# A nanobody against the helix and strand edge of a BolA-like protein

An arginine stood out from a helix of the target, a BolA-like protein from rosids, offering both a positive charge and a long side chain to lie against. A histidine and a tyrosine sat on the same helix, with the edge of a β-strand nearby. The binder was a 119-residue nanobody, numbered here sequentially rather than by an antibody scheme. All structures and binding outcomes were computational estimates, and none was measured.

Target sequence: MASRAAIAMLSRAQRIKSNLQSALEASLLEIEDVSHQHASHAAVRASGSDGETHFNVKIVSTKFEGKSLVNRHRMVYDALADELQSGLHALSIVAKTPQEIAKK

Starting nanobody: QVKLQESGGGLVQPGESLTLSCAVSVRTDIIYDSGWYRQAPGKQREMVASIHLDGTAKYLDSVKGRFTVSRDNTKNTVKLQMNSLKPEDTAIYYCNAIIFVGDRSNLYWGQGTQVTVSS

Predicted structure:
Amino acid sequence: MASRAAIAMLSRAQRIKSNLQSALEASLLEIEDVSHQHASHAAVRASGSDGETHFNVKIVSTKFEGKSLVNRHRMVYDALADELQSGLHALSIVAKTPQEIAKK
Amino acid sequence: QVKLQESGGGLVQPGESLTLSCAVSVRTDIIYDSGWYRQAPGKQREMVASIHLDGTAKYLDSVKGRFTVSRDNTKNTVKLQMNSLKPEDTAIYYCNAIIFVGDRSNLYWGQGTQVTVSS
């Protein structure tokens, strides 16, 4: 387990991955930094941040079993509260159970 | 296109009250969670209050008992009643909302409104 000091030196993408794996025991976790696609948009200009502000997240976890769509997404946003306070401006989330992925 | 617009900020004296309002334009989606954050000069943004679709609210400890978040789902507005204001409450206040499109959720922010509490 990485120390808190080592986690603080990670990129935001790495911190998001670590936080979601720790809190939700994700069996699949895809994190895409899409900040470059929004560099010319007003939100990026207003924030003053240069990068790691916009992310797409797909997460699969057994922790979502029995949870409503809203509650499983709240679990994700709760796990990333520190990032939202420190510069994470936008998230787009898909959150599913392993069974939901297997049925496809 | 989702758009959030804050209003109600201003300059007040300590002990006075303000009501902030966040109007959320939604075309096809439902607001599930919304909240208020603030950022003072030189500080990181901090969550002040959040409110779920069912009305459950959470608060920053330093504002608990003084601030009340509420929502009007018929008007798609979220309000922050701020009582007993203190100089340390001075900040730009931002609202946000989590909005679903299908099974995907997206987080949106407003542009912010300034609250200044002078000594």
């Amino acid at each position: 387990m990485a120390s808190r000091a080592a986690i603080a030196m990670l990129s935001r993408a790495q911190r998001i991955k670590s936080n979601l794996q720790s809190a939700l025991e994700a069996s699949l976790l895809e994190i895409e930094d899409v900040s470059h696609q929004h560099a010319s948009h007003a939100a990026v200009r207003a924030s003053g941040s240069d990068g790691e502000t916009h992310f797409n997240v797909k997460i699969v976890s057994t922790k979502f079993e029995g949870k409503s769509l809203v509650n499983r997404h709240r679990m994700v946003y709760d796990a990333l509260a520190d990032e939202l306070q420190s510069g994470l401006h936008a998230l787009s989330i898909v959150a599913k159970t392993p069974q939901e992925i297997a049925k496809k | 296109q989702v758009k959030l617009q804050e209003s109600g900020g201003g300059l007040v004296q300590p002990g006075e009250s303000l009501t902030l309002s966040c109007a959320v334009s939604v075309r096809t989606d439902i607001i599930y969670d919304s909240g208020w954050y603030r950022q003072a000069p030189g500080k990181q943004r901090e969550m002040v209050a959040s409110i779920h679709l069912d009305g459950t609210a959470k608060y920053l400890d330093s504002v608990k008992g003084r601030f009340t978040v509420s929502r009007d789902n018929t008007k798609n507005t979220v309000k922050l009643q701020m009582n007993s204001l203190k100089p340390e409450d001075t900040a730009i206040y931002y609202c946000n909302a989590i909005i679903f499109v299908g099974d995907r959720s997206n987080l949106y922010w407003g542009q912010g409104t300034q609250v200044t509490v002078s000594s």

In the starting model, the arginine, target Arg74, met binder Asp33 in CDR1 and His52 in CDR2. The binder's CDR3 loop paired its backbone with the target strand at Leu91 and Ile93, while its side chains reached the helix. Each round altered the parent sequence, meaning the best design up to that point.

## CDR3 between helix and strand

Round 1 changed Phe100 to Tyr and Ser105 to Val in CDR3, and predicted affinity was lower. Ser105 had hydrogen-bonded to target His73 and Tyr77, which valine, lacking a hydroxyl, could not do. Tyr100 stayed against target Leu69 and Val70 but left His73, and binder His52 lost hold of Arg74. Either substitution could have been responsible, and neither was kept.

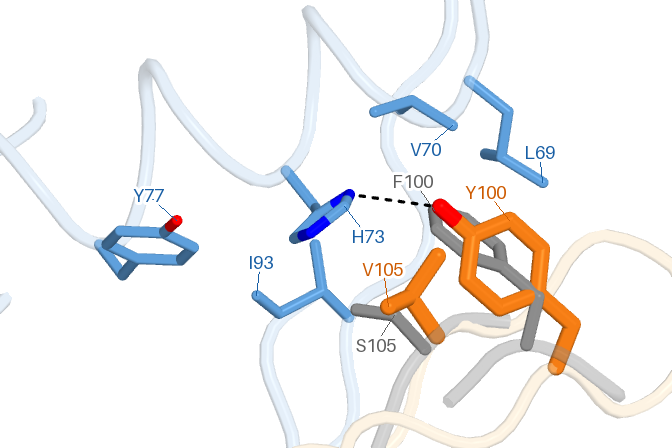
Ser105 to Val and Phe100 to Tyr are shown near target Leu69, Val70, His73 and Tyr77, with old side chains gray, new ones orange and target residues blue. Throughout, dashed lines are the polar contacts of just the one model drawn; the text goes by what most predictions agree on, which may be fewer bonds.

In round 2, Leu107 to Phe was predicted to strengthen binding. Both side chains rested against target Tyr77 and Leu84, and both kept the backbone pairing with Leu91. The broader aromatic ring probably covered this hydrophobic patch more fully. The backbone of binder Asp103 also gained a hydrogen bond to target His73. Phe107 entered the parent sequence.

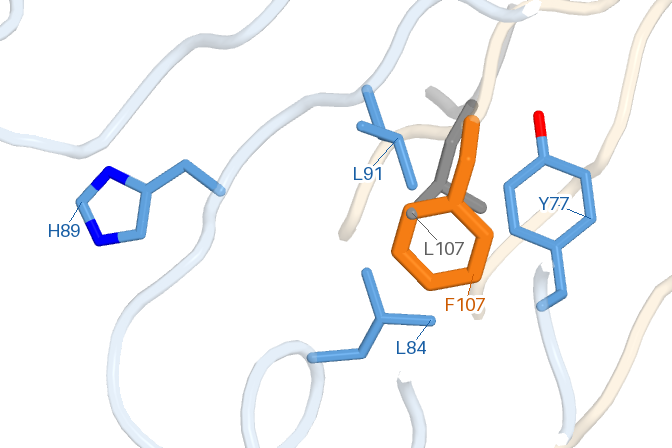
Leu107 to Phe is shown with target Tyr77, Leu84 and Leu91.

Round 3 combined Asp33 to Gln, Arg104 to Ser, Phe107 to Pro and Tyr108 to Asp, and was predicted to diminish binding greatly. The variant could not be placed reliably on the target, so its contacts were unknown. Glutamine lacks the charge that had paired with target Arg74, and proline lacks the backbone NH used in strand pairing. Both were plausible liabilities, and the variant was discarded.

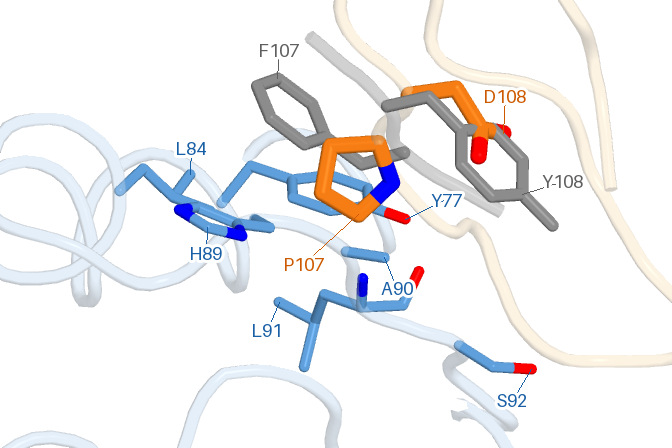
Phe107 to Pro and Tyr108 to Asp are overlaid on the earlier design's pose, near target Tyr77, Leu84, Ala90 and Leu91.

## Around the helix arginine

Round 4 changed Thr28 to Asn in CDR1 and His52 to Leu in CDR2, giving higher predicted affinity. Leucine gave up histidine's hydrogen bond to target Arg74 but still lay against that side chain. Position 28 made no lasting contact in either form, while framework Arg45 newly met target Gln85. These contacts did not clearly explain the gain. Both substitutions were carried forward.

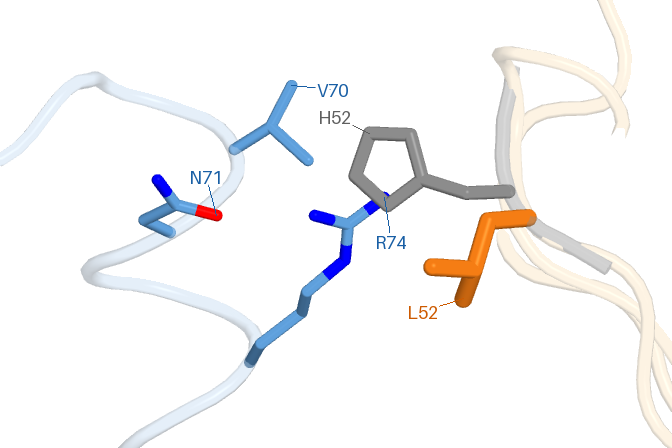
His52 to Leu is shown beside target Val70, Asn71 and Arg74.

## Along the strand edge

In round 5, Gly102 to Arg, Asp103 to Thr, Arg104 to Tyr and Phe107 to Ile were together predicted to weaken binding sharply. Thr103 lost the salt bridge to target Lys96 and the backbone hydrogen bond to His73. Ile107 still touched target Tyr77 and Leu84 but no longer paired with Leu91. Positions 102 and 104 kept similar contacts, so the loosened anchors on either side seemed likelier causes. The parent sequence stood.

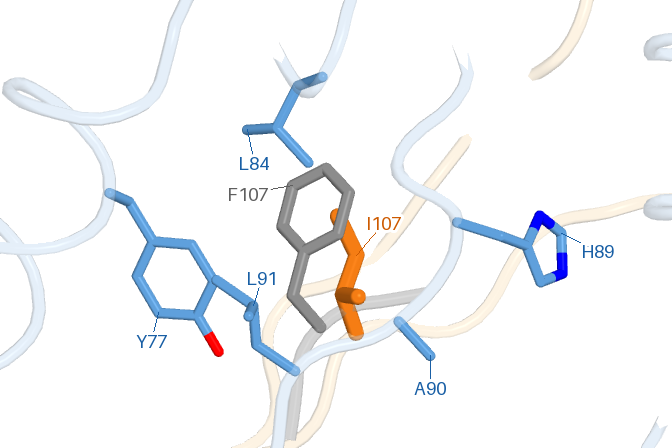
Phe107 to Ile is shown with target Tyr77, Leu84 and Leu91.

Round 6 introduced Tyr32 to Trp, Leu53 to Asn, Asn106 to Phe and Tyr108 to Asn, a set predicted to boost binding. Phe106 lay over target Ser92, replacing a hydrogen bond with packing, while Asn108 only grazed His89 and Ala90. Trp32 gave up the tyrosine's contact with target Val70, which binder Ile31 took over, and binder Phe100 reached Arg74. Position 53 remained peripheral. No single substitution could be credited, and all four joined the parent sequence.

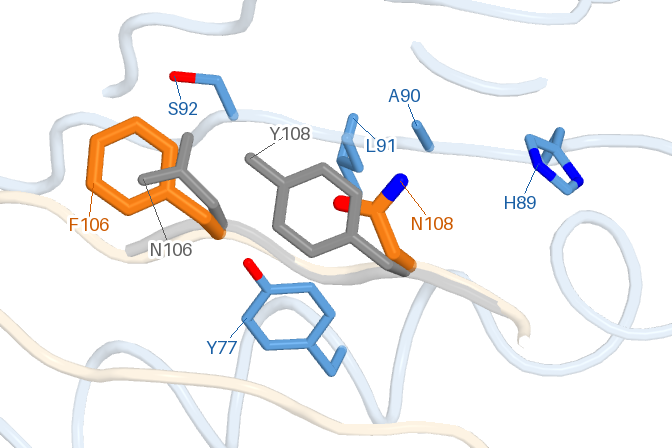
Asn106 to Phe and Tyr108 to Asn are shown near target His89, Ala90 and Ser92.

## The CDR3 tip and the helix face

Round 7 changed Gly102 to Tyr and left predicted affinity about the same. Like glycine, tyrosine merely brushed target Leu69, so the ring apparently found little to bind. Glycine was retained.

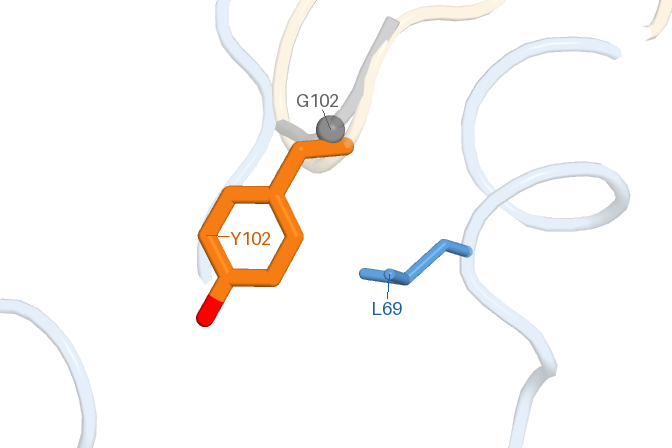
Gly102 to Tyr is shown near target Leu69.

Round 8 paired Asp33 to Asn with Gly102 to Met, and predicted affinity fell. Asparagine resembles aspartate in shape but is neutral, and the salt bridge to target Arg74 disappeared. Binder Leu52 and Phe100 also left that arginine, and Ile31 left target Val70. Since Met102 stayed as marginal as glycine, the missing charge was the more probable cause. Neither substitution was kept.

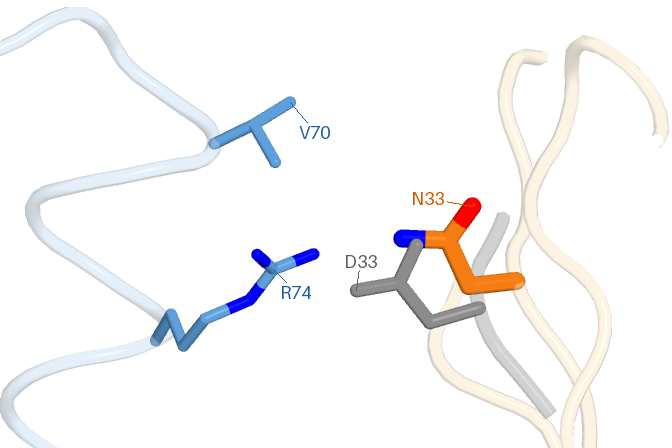
Asp33 to Asn is shown with target Val70 and Arg74.

Leu52 to Trp, in round 9, made little difference to predicted binding. Tryptophan rested on target Arg74 as leucine had, while binder Phe100 lost its contact there. The position seemed to have room for a large ring without rewarding it, and leucine stayed.

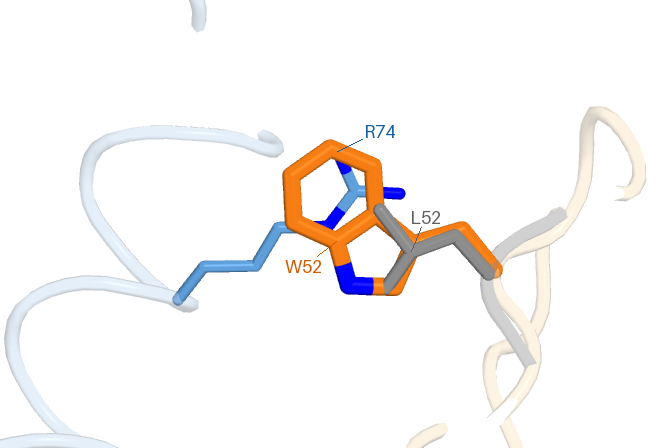
Leu52 to Trp is shown against target Arg74.

Round 10 made Asp33 to Met, Leu52 to Ile, Lys58 to Arg and Phe107 to Leu, and predicted affinity was much lower. Met33 touched target His73, Arg74 and Tyr77 but could not form the salt bridge, and Ile52 lay against Val70 and Arg74. Arg58 in CDR2 gained a salt bridge to target Asp78, yet brought a positive charge close to Arg74. Leu107 kept its backbone pairing but lost target Tyr77 and Leu84. The new contacts apparently could not offset these costs, and the set was dropped.

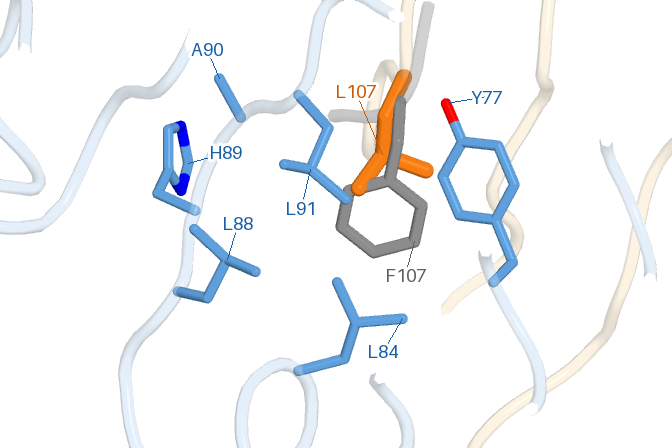
Phe107 to Leu is shown near target Tyr77, Leu84 and Leu91.

Round 11 returned Leu52 to His, with essentially unchanged predicted affinity. Histidine lay against target Arg74 without recovering its earlier hydrogen bond. Leucine was retained, although its equivalence to histidine in this background cautioned against crediting it alone for round 4.

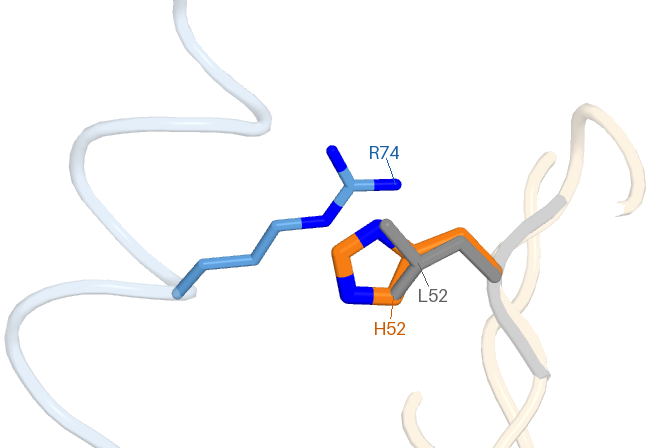
Leu52 to His is shown beside target Arg74.

In round 12, Gly102 to Gln was predicted to leave binding much as it was. Glutamine scarcely reached target Leu69. A polar side chain thus fared like the aromatic one, suggesting that this position lay largely outside the interface. It remained glycine.

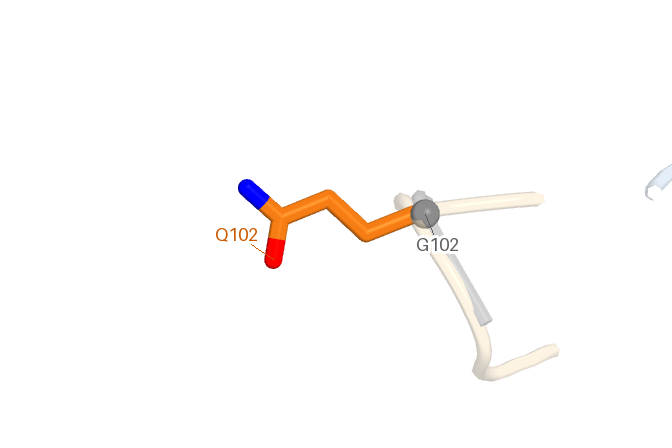
Gly102 to Gln is shown, with no target residue near enough to be drawn.

## The strand and its neighboring hydrophobic patch

Round 13 changed Arg104 to His, and predicted affinity hardly moved. Both residues lay against target Val94, so arginine's length and full positive charge appeared dispensable. The parent sequence kept arginine.

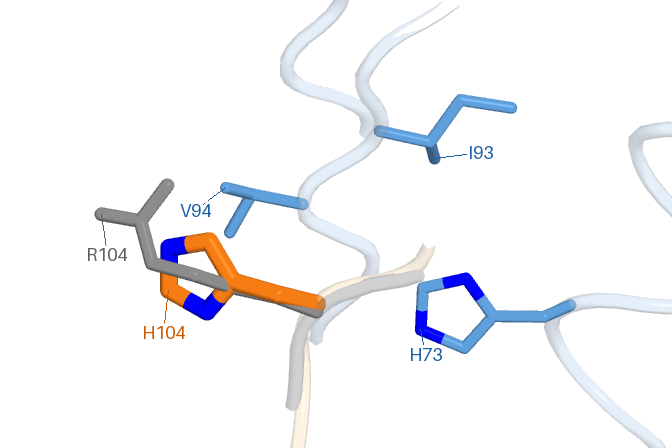
Arg104 to His is shown with target His73, Ile93 and Val94.

Phe106 to His and Phe107 to Leu, tested together in round 14, were predicted to weaken binding. His106 hydrogen-bonded to target Ser92 where the phenyl ring had packed. Leu107 touched target Tyr77, Leu84 and Leu91, but framework Trp109 rearranged its hydrogen bonds, losing its backbone pairing with target His89. Round 2 made the loss of Phe107 a likely contributor, leaving the effect of His106 unresolved. Both phenylalanines stayed.

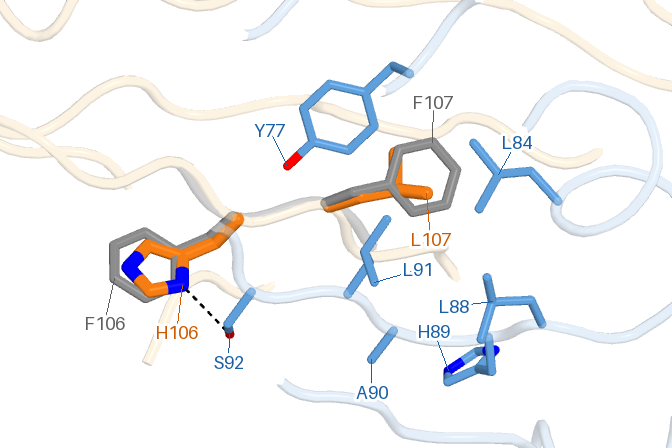
Phe106 to His and Phe107 to Leu are shown with target Tyr77, Leu84, Leu91 and Ser92.

Round 15 combined Phe100 to Pro, Asp103 to Gln, Ser105 to Gly and Phe107 to Leu, and predicted affinity dropped steeply. Pro100 lost the ring's contacts with target Val70, His73 and Arg74. Gln103 lost the salt bridge to target Lys96 and the backbone pairing with Ala95. Gly105 still bonded to target His73 and Ile93 through its backbone but lost Tyr77, while Leu107 kept the same partners as phenylalanine. Binder Trp32 moved onto the helix, apparently without compensating, and the variant was set aside.

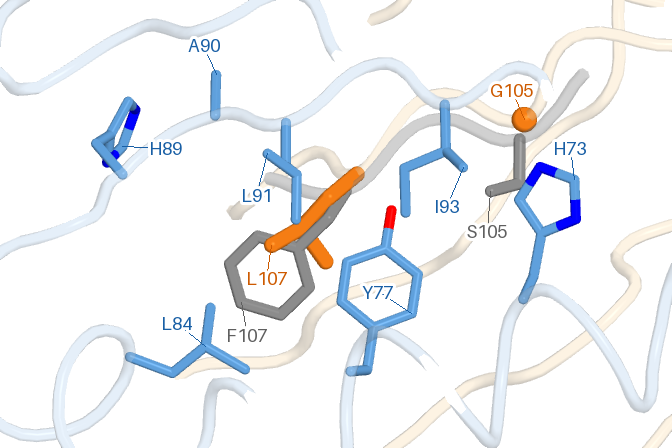
Phe107 to Leu and Ser105 to Gly are shown near target His73, Tyr77, Leu84 and Ile93.

## Where the loops met across the helix

Round 16 brought together Asp33 to Glu, Leu52 to Ile, Phe106 to His and Phe107 to Leu, which were predicted to diminish binding substantially. Glu33 preserved the salt bridge to target Arg74, but Ile52 and binder Phe100 came away from that residue. His106 again bonded to target Ser92, and Leu107 stayed on Tyr77 and Leu84. The larger loss than in round 14 suggested an added cost from Glu33, Ile52 or both. None was adopted.

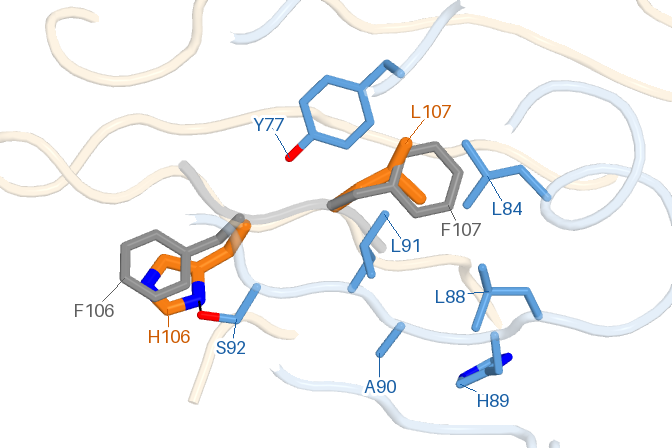
Phe107 to Leu and Phe106 to His are shown beside target Tyr77, Leu84 and Ser92.

With Asp33 to Gly, Leu52 to Ala, Phe107 to Leu and Asn108 to His in round 17, predicted affinity was far lower. Neither Gly33 nor Ala52 held a steady contact, so target Arg74 lost both its counter-charge and its leucine neighbor. Binder Trp32 shifted onto target Arg74 and Tyr77, apparently an inadequate replacement. Leu107 kept its partners, and His108 lost even asparagine's light contact. The parent sequence was unchanged.

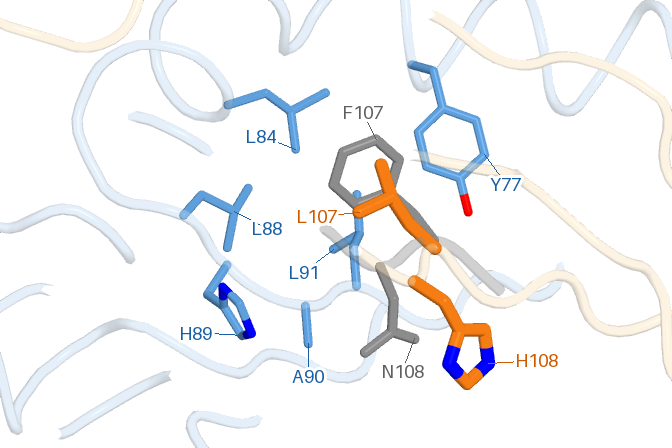
Phe107 to Leu and Asn108 to His are shown near target Tyr77, Leu84, His89 and Ala90.

Round 18 changed Asp33 to Glu and Ser105 to Tyr, and was predicted to weaken binding severely. The salt bridge to target Arg74 survived, although binder Leu52 lost contact there. Tyr105 lay against target His73 and Ile93 and kept its backbone pairing, but lost serine's hydrogen bonds to His73 and Tyr77. Its hydroxyl probably sat too far out to replace serine's, though Glu33 may also have contributed. The pair was rejected.

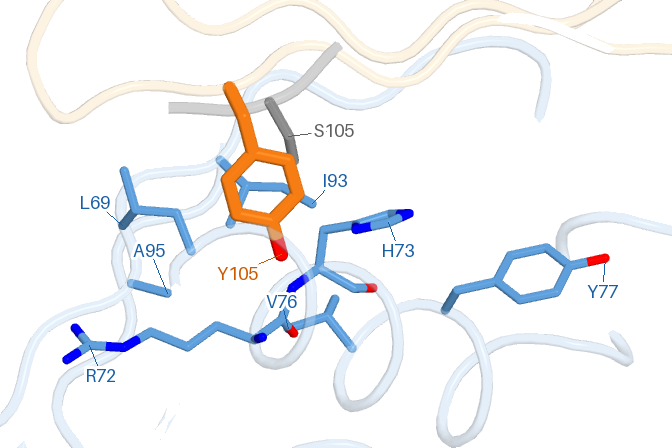
Ser105 to Tyr is shown among target His73, Tyr77 and Ile93.

## The complex and the preferences of the site

The best design was the round 6 sequence, with a confidently modelled interface and far higher predicted affinity than the start. It carried Thr28 to Asn, Tyr32 to Trp, His52 to Leu, Leu53 to Asn, Asn106 to Phe, Leu107 to Phe and Tyr108 to Asn.

Final nanobody: QVKLQESGGGLVQPGESLTLSCAVSVRNDIIWDSGWYRQAPGKQREMVASILNDGTAKYLDSVKGRFTVSRDNTKNTVKLQMNSLKPEDTAIYYCNAIIFVGDRSFFNWGQGTQVTVSS

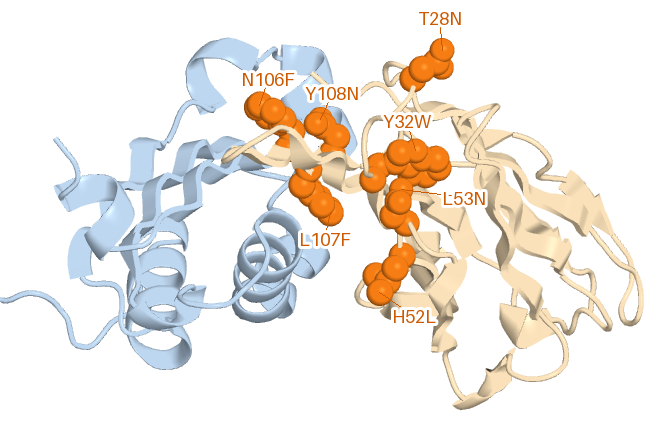
The whole final complex is shown with the target pale blue, the binder pale orange and the side chains that differ from the start as orange spheres.

The predictions favored a CDR3 paired with the target strand and continued by framework Trp109 at target His89 and Leu84. The clearest side-chain preference, isolated by a single substitution, was phenylalanine over leucine at binder position 107, against target Tyr77 and Leu84.

Other preferences were inferred from combined substitutions. They pointed to short acids at binder positions 33 and 103, facing target Arg74 and Lys96, and a small hydroxyl at 105 for target His73 and Tyr77. Phe100 suited the helix surface, and Phe106 over target Ser92 belonged to a favored set. Binder position 52 accepted leucine, histidine or tryptophan against the arginine, and positions 102 and 104 tolerated the single substitutions tried.

The predictions argued against neutralizing either acid, replacing Ser105 with a bulkier side chain or glycine, and putting proline at 100 or 107. Even charge-preserving Glu33 appeared only in variants with much lower predicted affinity, so the favored binder kept aspartate opposite the arginine.